Mutating a nanobody against ribosomal protein uS8

A lysine projects from a helix of our target, small ribosomal subunit protein uS8 from Candidatus Roizmanbacteria, offering a charged tip to pair with and a hydrocarbon stem to lean on. The binder facing it is a 124-residue nanobody. All structures and binding effects here are computed predictions, not measurements.

Target sequence: MSAHIDLAIRIKNGYLAQKDLIEGTYSRLNENIVAILKEEGYIKDFEVKTDKNKSTLAITLLYRDREPAVQNIKIHSRPGQRRYAKMEEVKSVRGGLGVALISTPKGVMTDRKSRAEKIGGEVLLSVW

Starting nanobody: EVQLVESGGGVVQPGGSLRLSCAASGFTFSDYYMEWVRQAPGKGPEWVSSIWYNGDSPLYADSVKGRFTISRDNSKNTLYLQMNSLRPEDTALYYCARGNYDYLDIRGGSWDYSSQGTLVTVSS

Computed backbone of the complex, before any changes:
């Protein structure tokens, strides 16, 4: 399973079960994704944990007034159906009320940063 | 029309095993990741397991990891859940659901397509 899809499913199910803490599969991509999600206020925190050469992500979910900080996740790119956007095709999510995560040659970034830096890439997922 | 029909539920003693099946029709089964969800009496839905469209990368809730095994047979359009070492807290209505790439709904309760459910009761 693609790393970002595994992460998205775990976050969705963690929020659905009203968990405070979940485990994600470590990858550099997933670390970069959760860093953006924390910065954008969709999760509370994360930590990379390493045990005997195996790393995992400990992800602290964020709730406001007992409501999940995330309402929905859309998966855009998957192994048989990769989704790319050129610079001019990067669109806002829900009129700016959400974010898209885009894998670019300069790293994973939000749709807003991708437009500001005028760089396109593989559209991984959207969150709102 | 999309249909998911599950079977294999029943009453079993603690420590016992059951195998659930979910037959899919009305869509290209091999295009979708699939999930098992359960709902205990008086509780909201609890995600149990997911499996990728080609059978790779099974995921499990912590509460069932090591005891349950999700699998699929794309040639038979069928999803499976092998449940071993069953405990009373596994008692729930179990249903299968088609993964929704467009809406991973965090608030729960609504998959775009799910089965009616089969009751699993674990009691001595």
């Amino acid at each position: 399973m693609s790393a970002h899809i595994d992460l998205a499913i775990r976050i969705k199910n963690g929020y659905l079960a009203q968990k405070d803490l979940i485990e994600g599969t470590y990858s550099r991509l997933n670390e970069n994704i959760v860093a953006i999600l924390k910065e954008e206020g969709y999760i509370k925190d994360f930590e990379v944990k390493t045990d005997k050469n195996k790393s995992t992500l400990a992800i602290t979910l964020l709730y406001r007034d007992r409501e999940p900080a995330v309402q929905n996740i859309k998966i855009h790119s998957r192994p048989g159906q990769r989704r790319y956007a050129k610079m001019e095709e990067v669109k806002s999510v829900r009129g700016g009320l959400g974010v898209a995560l885009i894998s670019t040659p300069k790293g994973v970034m939000t749709d807003r940063k991708s437009r500001a830096e005028k760089i396109g890439g593989e559209v991984l997922l959207s969150v709102w | 029309e999309v249909q998911l029909v599950e079977s294999g539920g029943g009453v079993v003693q603690p420590g016992g095993s059951l195998r659930l099946s979910c037959a899919a029709s009305g869509f290209t089964f091999s295009d979708y990741y699939m999930e098992w969800v359960r709902q205990a009496p008086g509780k909201g839905p609890e995600w149990v397991s997911s499996i990728w469209y080609n059978g790779d990368s099974p995921l499990y809730a912590d509460s069932v990891k090591g005891r349950f095994t999700i699998s699929r047979d794309n040639s038979k359009n069928t999803l499976y859940l092998q449940m071993n070492s069953l405990r009373p807290e596994d008692t729930a209505l179990y249903y299968c659901a088609r993964g929704n790439y467009d809406y991973l709904d965090i608030r729960g309760g609504s998959w775009d397509y799910s089965s009616q459910g089969t009751l699993v009761t674990v009691s001595s």

Numbering is sequential along each chain, without an antibody scheme. The lysine is target Lys12, which forms a salt bridge with binder Glu35. Nearby, the nanobody's long third loop runs beside the target strand from Gln71 to Ile75. Every mutation is in the binder, and each mutant is built from and compared with the template, the best design so far.

Is the L104Y mutant predicted to bind more tightly or more loosely than the template?

Result: More loosely. Binder Leu104 nestles among target Ala8, Ile9, Lys12, Ile73 and Ile75, and its backbone hydrogen-bonds to that of Ile73. With tyrosine, the complex cannot be modelled reliably. A larger, hydroxyl-tipped ring probably suits this greasy hollow less well.

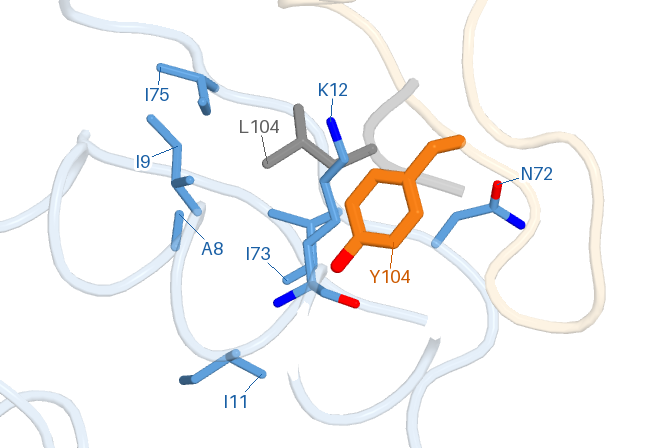
L104Y, with the old side chain gray, the new one orange, and target residues including Ile9, Lys12 and Ile73 blue. These views use one predicted model apiece and draw its polar contacts as dashes; some don't hold up in repeat predictions, and the text doesn't count them.

Is D31A worth synthesizing if the goal is tighter binding?

Result: Probably not, as predicted binding looks unchanged. Binder Asp31 has no steady partner on the target, and alanine only grazes target Arg78, so little is lost or gained. The template keeps aspartate.

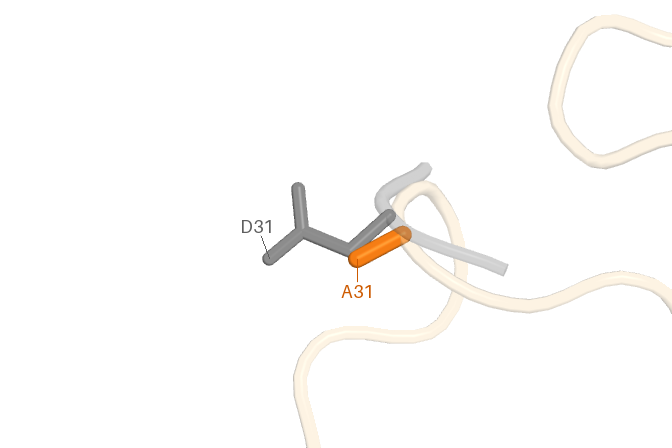
D31A, with no target residue close enough to draw.

How does I106E alter the interaction with the target?

Result: The predicted interaction is diminished. Binder Ile106 lies against target Lys12, Tyr15, Pro68, Val70 and Gln71, sharing a backbone hydrogen bond with Gln71. The mutant has no dependable placement, plausibly because burying a charge among these mostly nonpolar surfaces is costly.

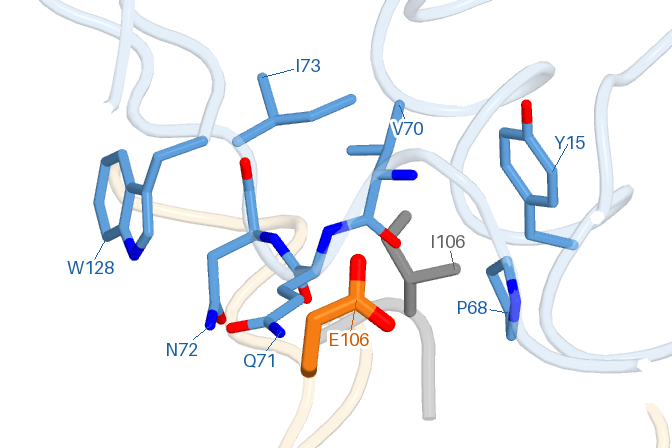
I106E laid onto the template's pose, beside target Tyr15, Pro68, Val70 and Gln71.

How does binding shift, if at all, with S57A and Y101K together?

Result: It is predicted to shift downward. Binder Ser57 hydrogen-bonds to the backbone of target Met1, while binder Tyr101 rests on target Ile75 and Arg78. Alanine lacks the hydroxyl, and lysine could repel the arginine, but the mutant's geometry is uncertain and either change could be responsible.

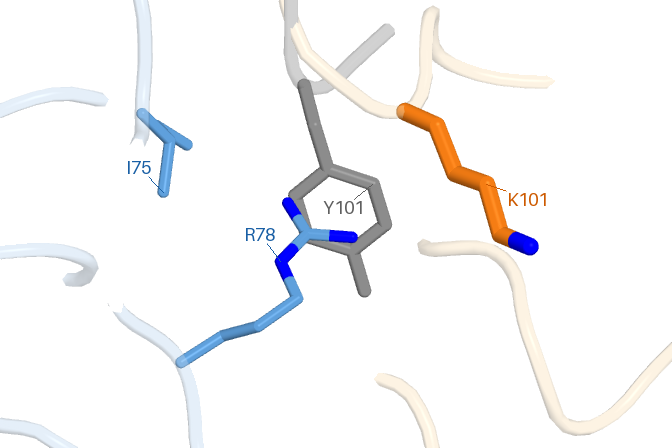
Y101K beside target Ile75 and Arg78.

Is the mutant carrying W52S and L104N a tighter or a looser binder?

Result: Looser, by prediction. Binder Trp52 covers target Met1, Ile5 and Pro79, and binder Leu104 fills its hollow. No convincing complex emerges once both are polar. Lost hydrophobic contact is a likely cause, though it cannot be divided between the two.

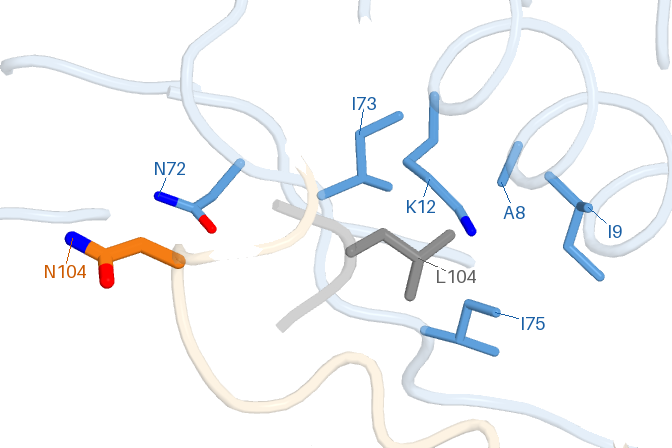
L104N laid onto the template's pose, among target Ala8, Ile9, Ile73 and Ile75.

Is L104I with I106Y worth making for tighter binding?

Result: No, it is expected to bind worse. The original binder residues both touch target Lys12 and pair their backbones with the target strand. Isoleucine branches closer to the backbone than leucine, and tyrosine adds bulk. Either might spoil the fit, but there is no trustworthy pose to check.

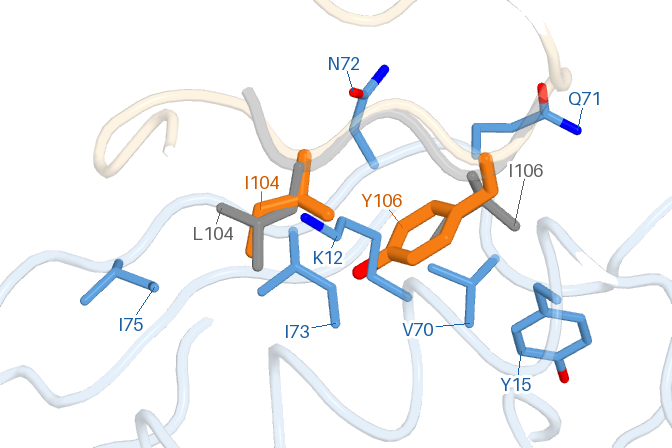
I106Y and L104I near target Lys12, Tyr15, Ile73 and Ile75.

What do Y101W and I106Y together do to the interaction?

Result: They weaken the computed interaction. Larger rings replace the binder side chains facing target Ile75 and Tyr15, and the binding mode becomes unclear. Both mutants containing I106Y fare worse, which casts suspicion on it without isolating it.

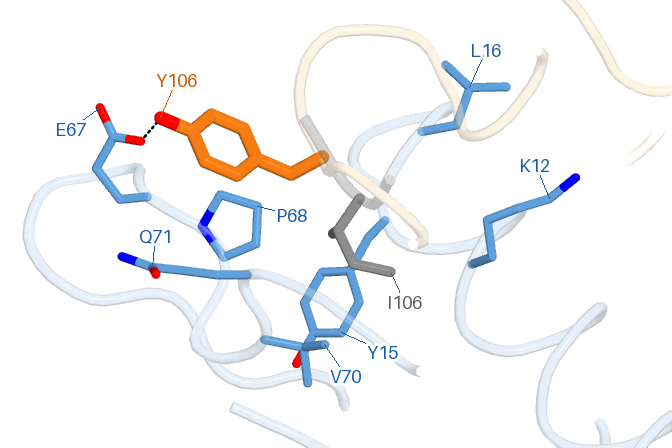
I106Y near target Lys12, Tyr15, Leu16 and Pro68.

Does binding shift with I106M?

Result: It shifts upward in the prediction. Binder Met106 keeps the isoleucine's contacts and also reaches target Ile11, Asn72 and Ile73. A flexible, unbranched, nonpolar chain seems to follow this pocket better. Elsewhere, binder Ser57 and Trp111 lose their packing against target Met1 and Leu16, respectively. This mutant becomes the template.

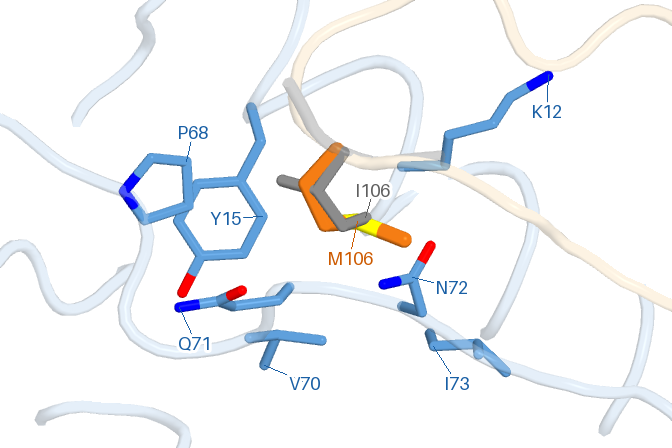
I106M among target Lys12, Tyr15, Val70, Asn72 and Ile73.

Against the new template, is Y101P tighter or looser?

Result: It is modelled as looser. Binder Tyr101 now contacts target Ile5 as well as Ile75 and Arg78, and shares a backbone hydrogen bond with Ile75. Proline, which lacks both the aromatic ring and a backbone NH, merely brushes Arg78. Other contacts also go, including a salt bridge from binder Asp62 to target Lys19.

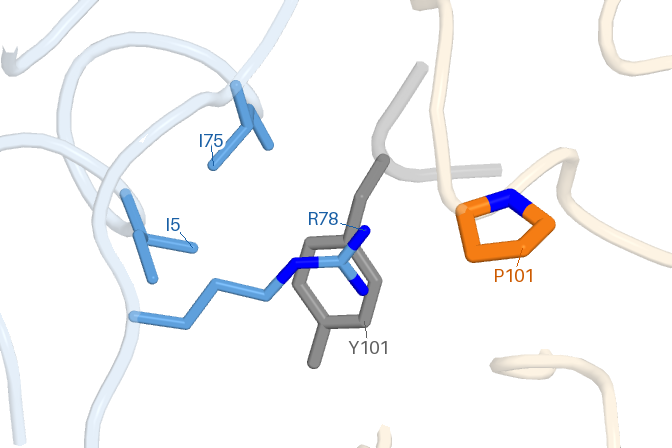
Y101P beside target Ile5, Ile75 and Arg78.

Would L104P be worth synthesizing?

Result: No, its predicted binding is far worse. The nanobody no longer settles into a credible position. Proline probably costs both things binder Leu104 provides: a side chain that fills the hollow and a backbone able to pair with target Ile73.

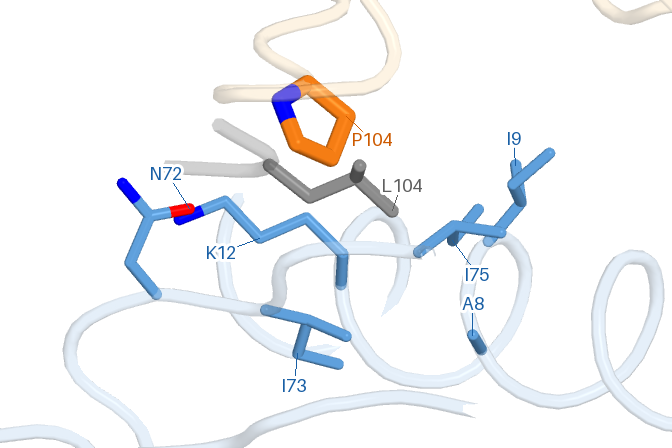
L104P among target Ala8, Ile9, Lys12 and Ile73.

How does S50I change the interaction?

Result: The modelled interaction is diminished. In this template, binder Ser50 hydrogen-bonds to target Asn13. Isoleucine has no hydroxyl to offer and makes only glancing contact, while binder Leu104 loses its packing against target Ile9. A small polar residue appears to suit this spot.

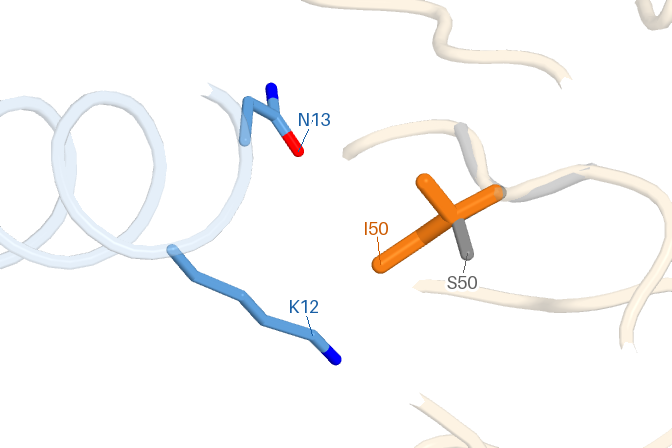
S50I near target Lys12 and Asn13, with the old binder laid onto the new pose.

Which way, if any, does binding move with D102E and G108S?

Result: Predicted binding stays about level. Binder Asp102 only skims the target strand, whereas the longer glutamate forms a salt bridge with target Lys74. Binder position 108 hardly meets target Leu16 either way, though binder Trp111 regains its contact there. The added contacts bring no evident benefit, and neither mutation is kept.

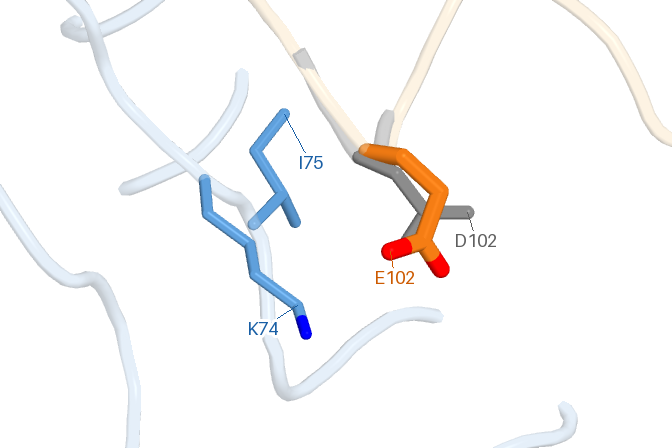
D102E beside target Lys74 and Ile75.

Do Y101E and L104F together make a tighter or a looser binder?

Result: A looser one, as computed. Binder Phe104 retains the leucine's contacts, but binder Glu101 gives up the tyrosine's packing and its backbone bond to target Ile75. Binder Asp102 takes over that bond and pairs with target Arg78, apparently without making up the difference. The contacts point toward Y101E, but do not clear L104F.

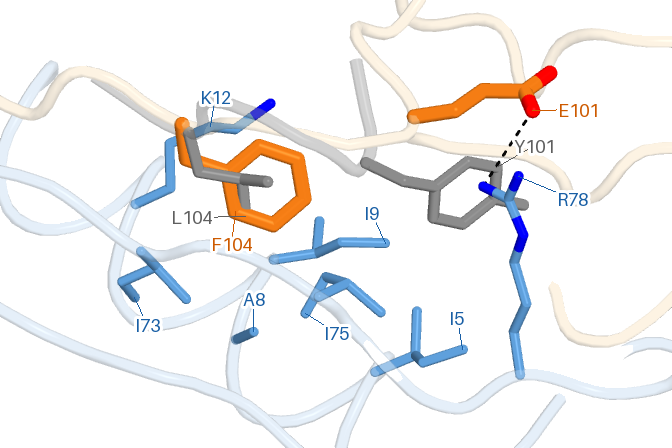
L104F and Y101E among target Ile5, Ile9, Ile73, Ile75 and Arg78.

Is E35Q worth making in pursuit of affinity?

Result: No, it is predicted to bind far worse. Glutamine is nearly the same shape as binder Glu35 but cannot form its salt bridge with target Lys12, and no reliable complex is found. So large an effect from so small a change suggests that the charge itself matters.

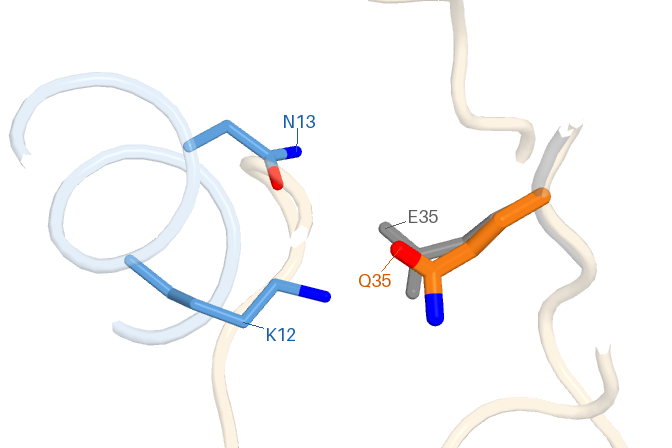
E35Q laid onto the template's pose, beside target Lys12 and Asn13.

What does L104D do to the interaction?

Result: It reduces predicted binding. The pose shifts, and binder Asp104 sits at the fringe of target Gln71 and Asn72, without the leucine's packing or its backbone bond to target Ile73. The nonpolar hollow probably cannot repay the cost of stripping water from a carboxylate.

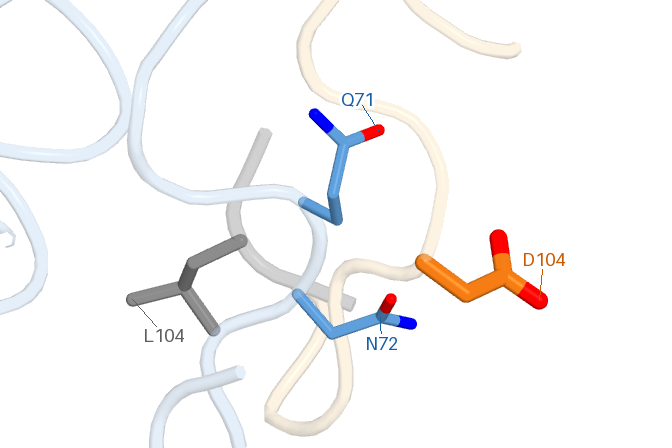
L104D near target Gln71 and Asn72, with the old binder laid onto the new pose.

How does binding respond to Y33W with D102M?

Result: It falls sharply in the prediction. Binder Tyr33 leans on target Ile9, while binder Asp102 is only lightly engaged. Tryptophan may crowd the target helix, but with both changed and the mutant's placement unresolved, the contacts cannot settle the cause.

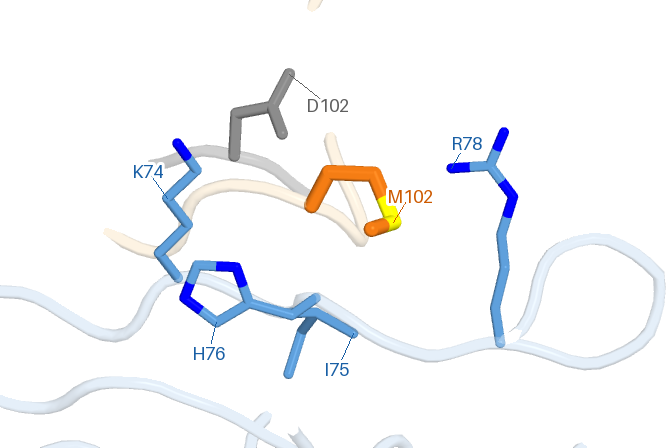
D102M near target Lys74, Ile75, His76 and Arg78.

Is the mutant with W52F and R107K tighter or looser than the template?

Result: Far tighter, by prediction. Binder Phe52 keeps the tryptophan's current contacts with target Ile5 and Ile9 and adds Asp6, while binder Tyr53 gains a hydrogen bond to target Ser2. Binder Lys107 preserves the arginine's salt bridge with target Glu67 but no longer rests on Pro68. The smaller ring may seat better against the helix, though neither mutation can be credited alone. Both enter the template.

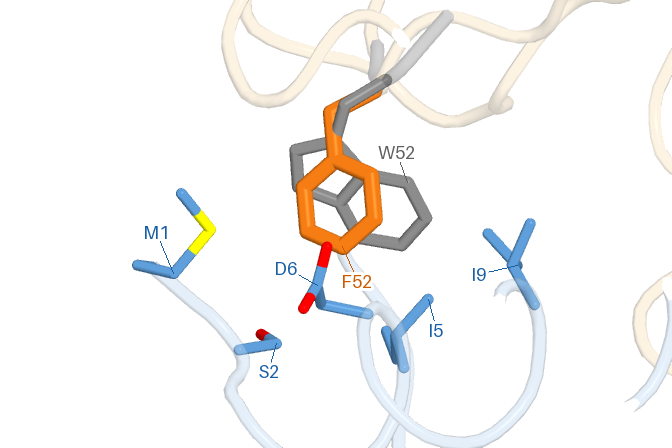
W52F beside target Met1, Ser2, Ile5, Asp6 and Ile9.

Is Y53S with Y101W worth synthesizing?

Result: No, binding is expected to be far worse. Binder Tyr53 hydrogen-bonds to target Ser2 and lies against Pro79, whereas serine manages only a faint touch on target Met1. Binder Trp101 keeps its predecessor's contacts and adds target Ile9. That makes Y53S the likelier cause, although it is not tested alone.

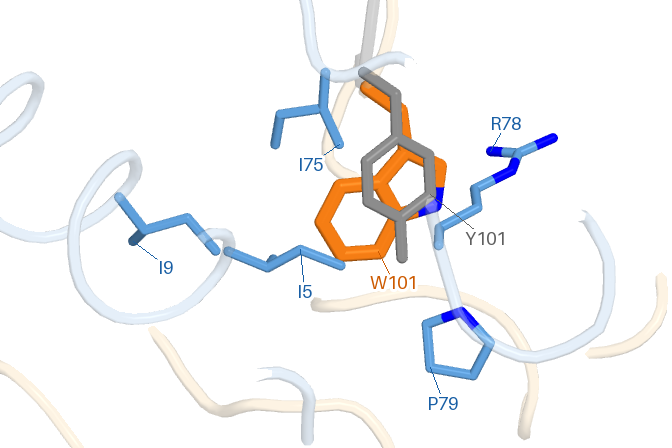
Y101W among target Ile5, Ile9, Ile75, Arg78 and Pro79.

The best design overall carries W52F, I106M and R107K. It is predicted to bind far better than the starting nanobody, with moderate confidence in the modelled interface.

Final nanobody: EVQLVESGGGVVQPGGSLRLSCAASGFTFSDYYMEWVRQAPGKGPEWVSSIFYNGDSPLYADSVKGRFTISRDNSKNTLYLQMNSLRPEDTALYYCARGNYDYLDMKGGSWDYSSQGTLVTVSS

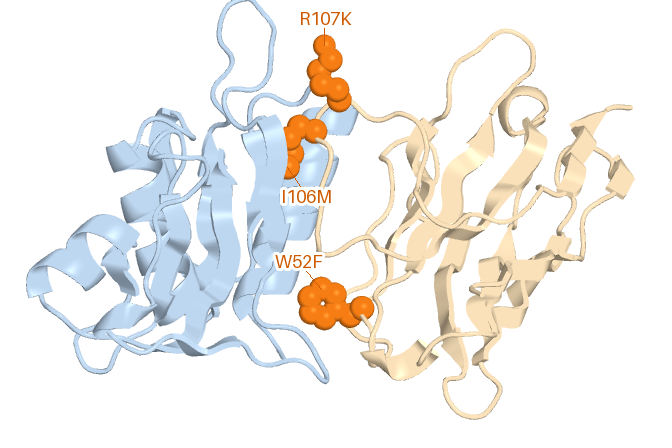
The whole final complex, with the target pale blue, the binder pale orange, and the side chains changed by W52F, I106M and R107K as orange spheres.

So what does uS8 want from a binder? The predictions favor a negative charge at binder position 35 to meet target Lys12, along with a hydrophobic loop against the target strand. In that loop, binder Tyr101 and Leu104 combine side-chain packing with backbone hydrogen bonds to target Ile75 and Ile73. At binder position 106, flexible methionine does best of the residues tried in the pocket beside target Tyr15.

Around this core, the predictions favor small, polar Ser50 on the binder opposite target Asn13. They also favor binder Phe52 and Lys107 as a pair, facing target Ile5 and Glu67 respectively. Binder Tyr33 and Tyr53 look worth keeping, although that evidence comes from double mutants, while the changes tried at binder positions 31 and 108, the latter alongside D102E, make little difference.

The changes to avoid, by these predictions, are neutralizing binder Glu35, putting acids at 104 or 106, putting proline at 101 or 104, and swapping in tyrosine at 104 or isoleucine at 50.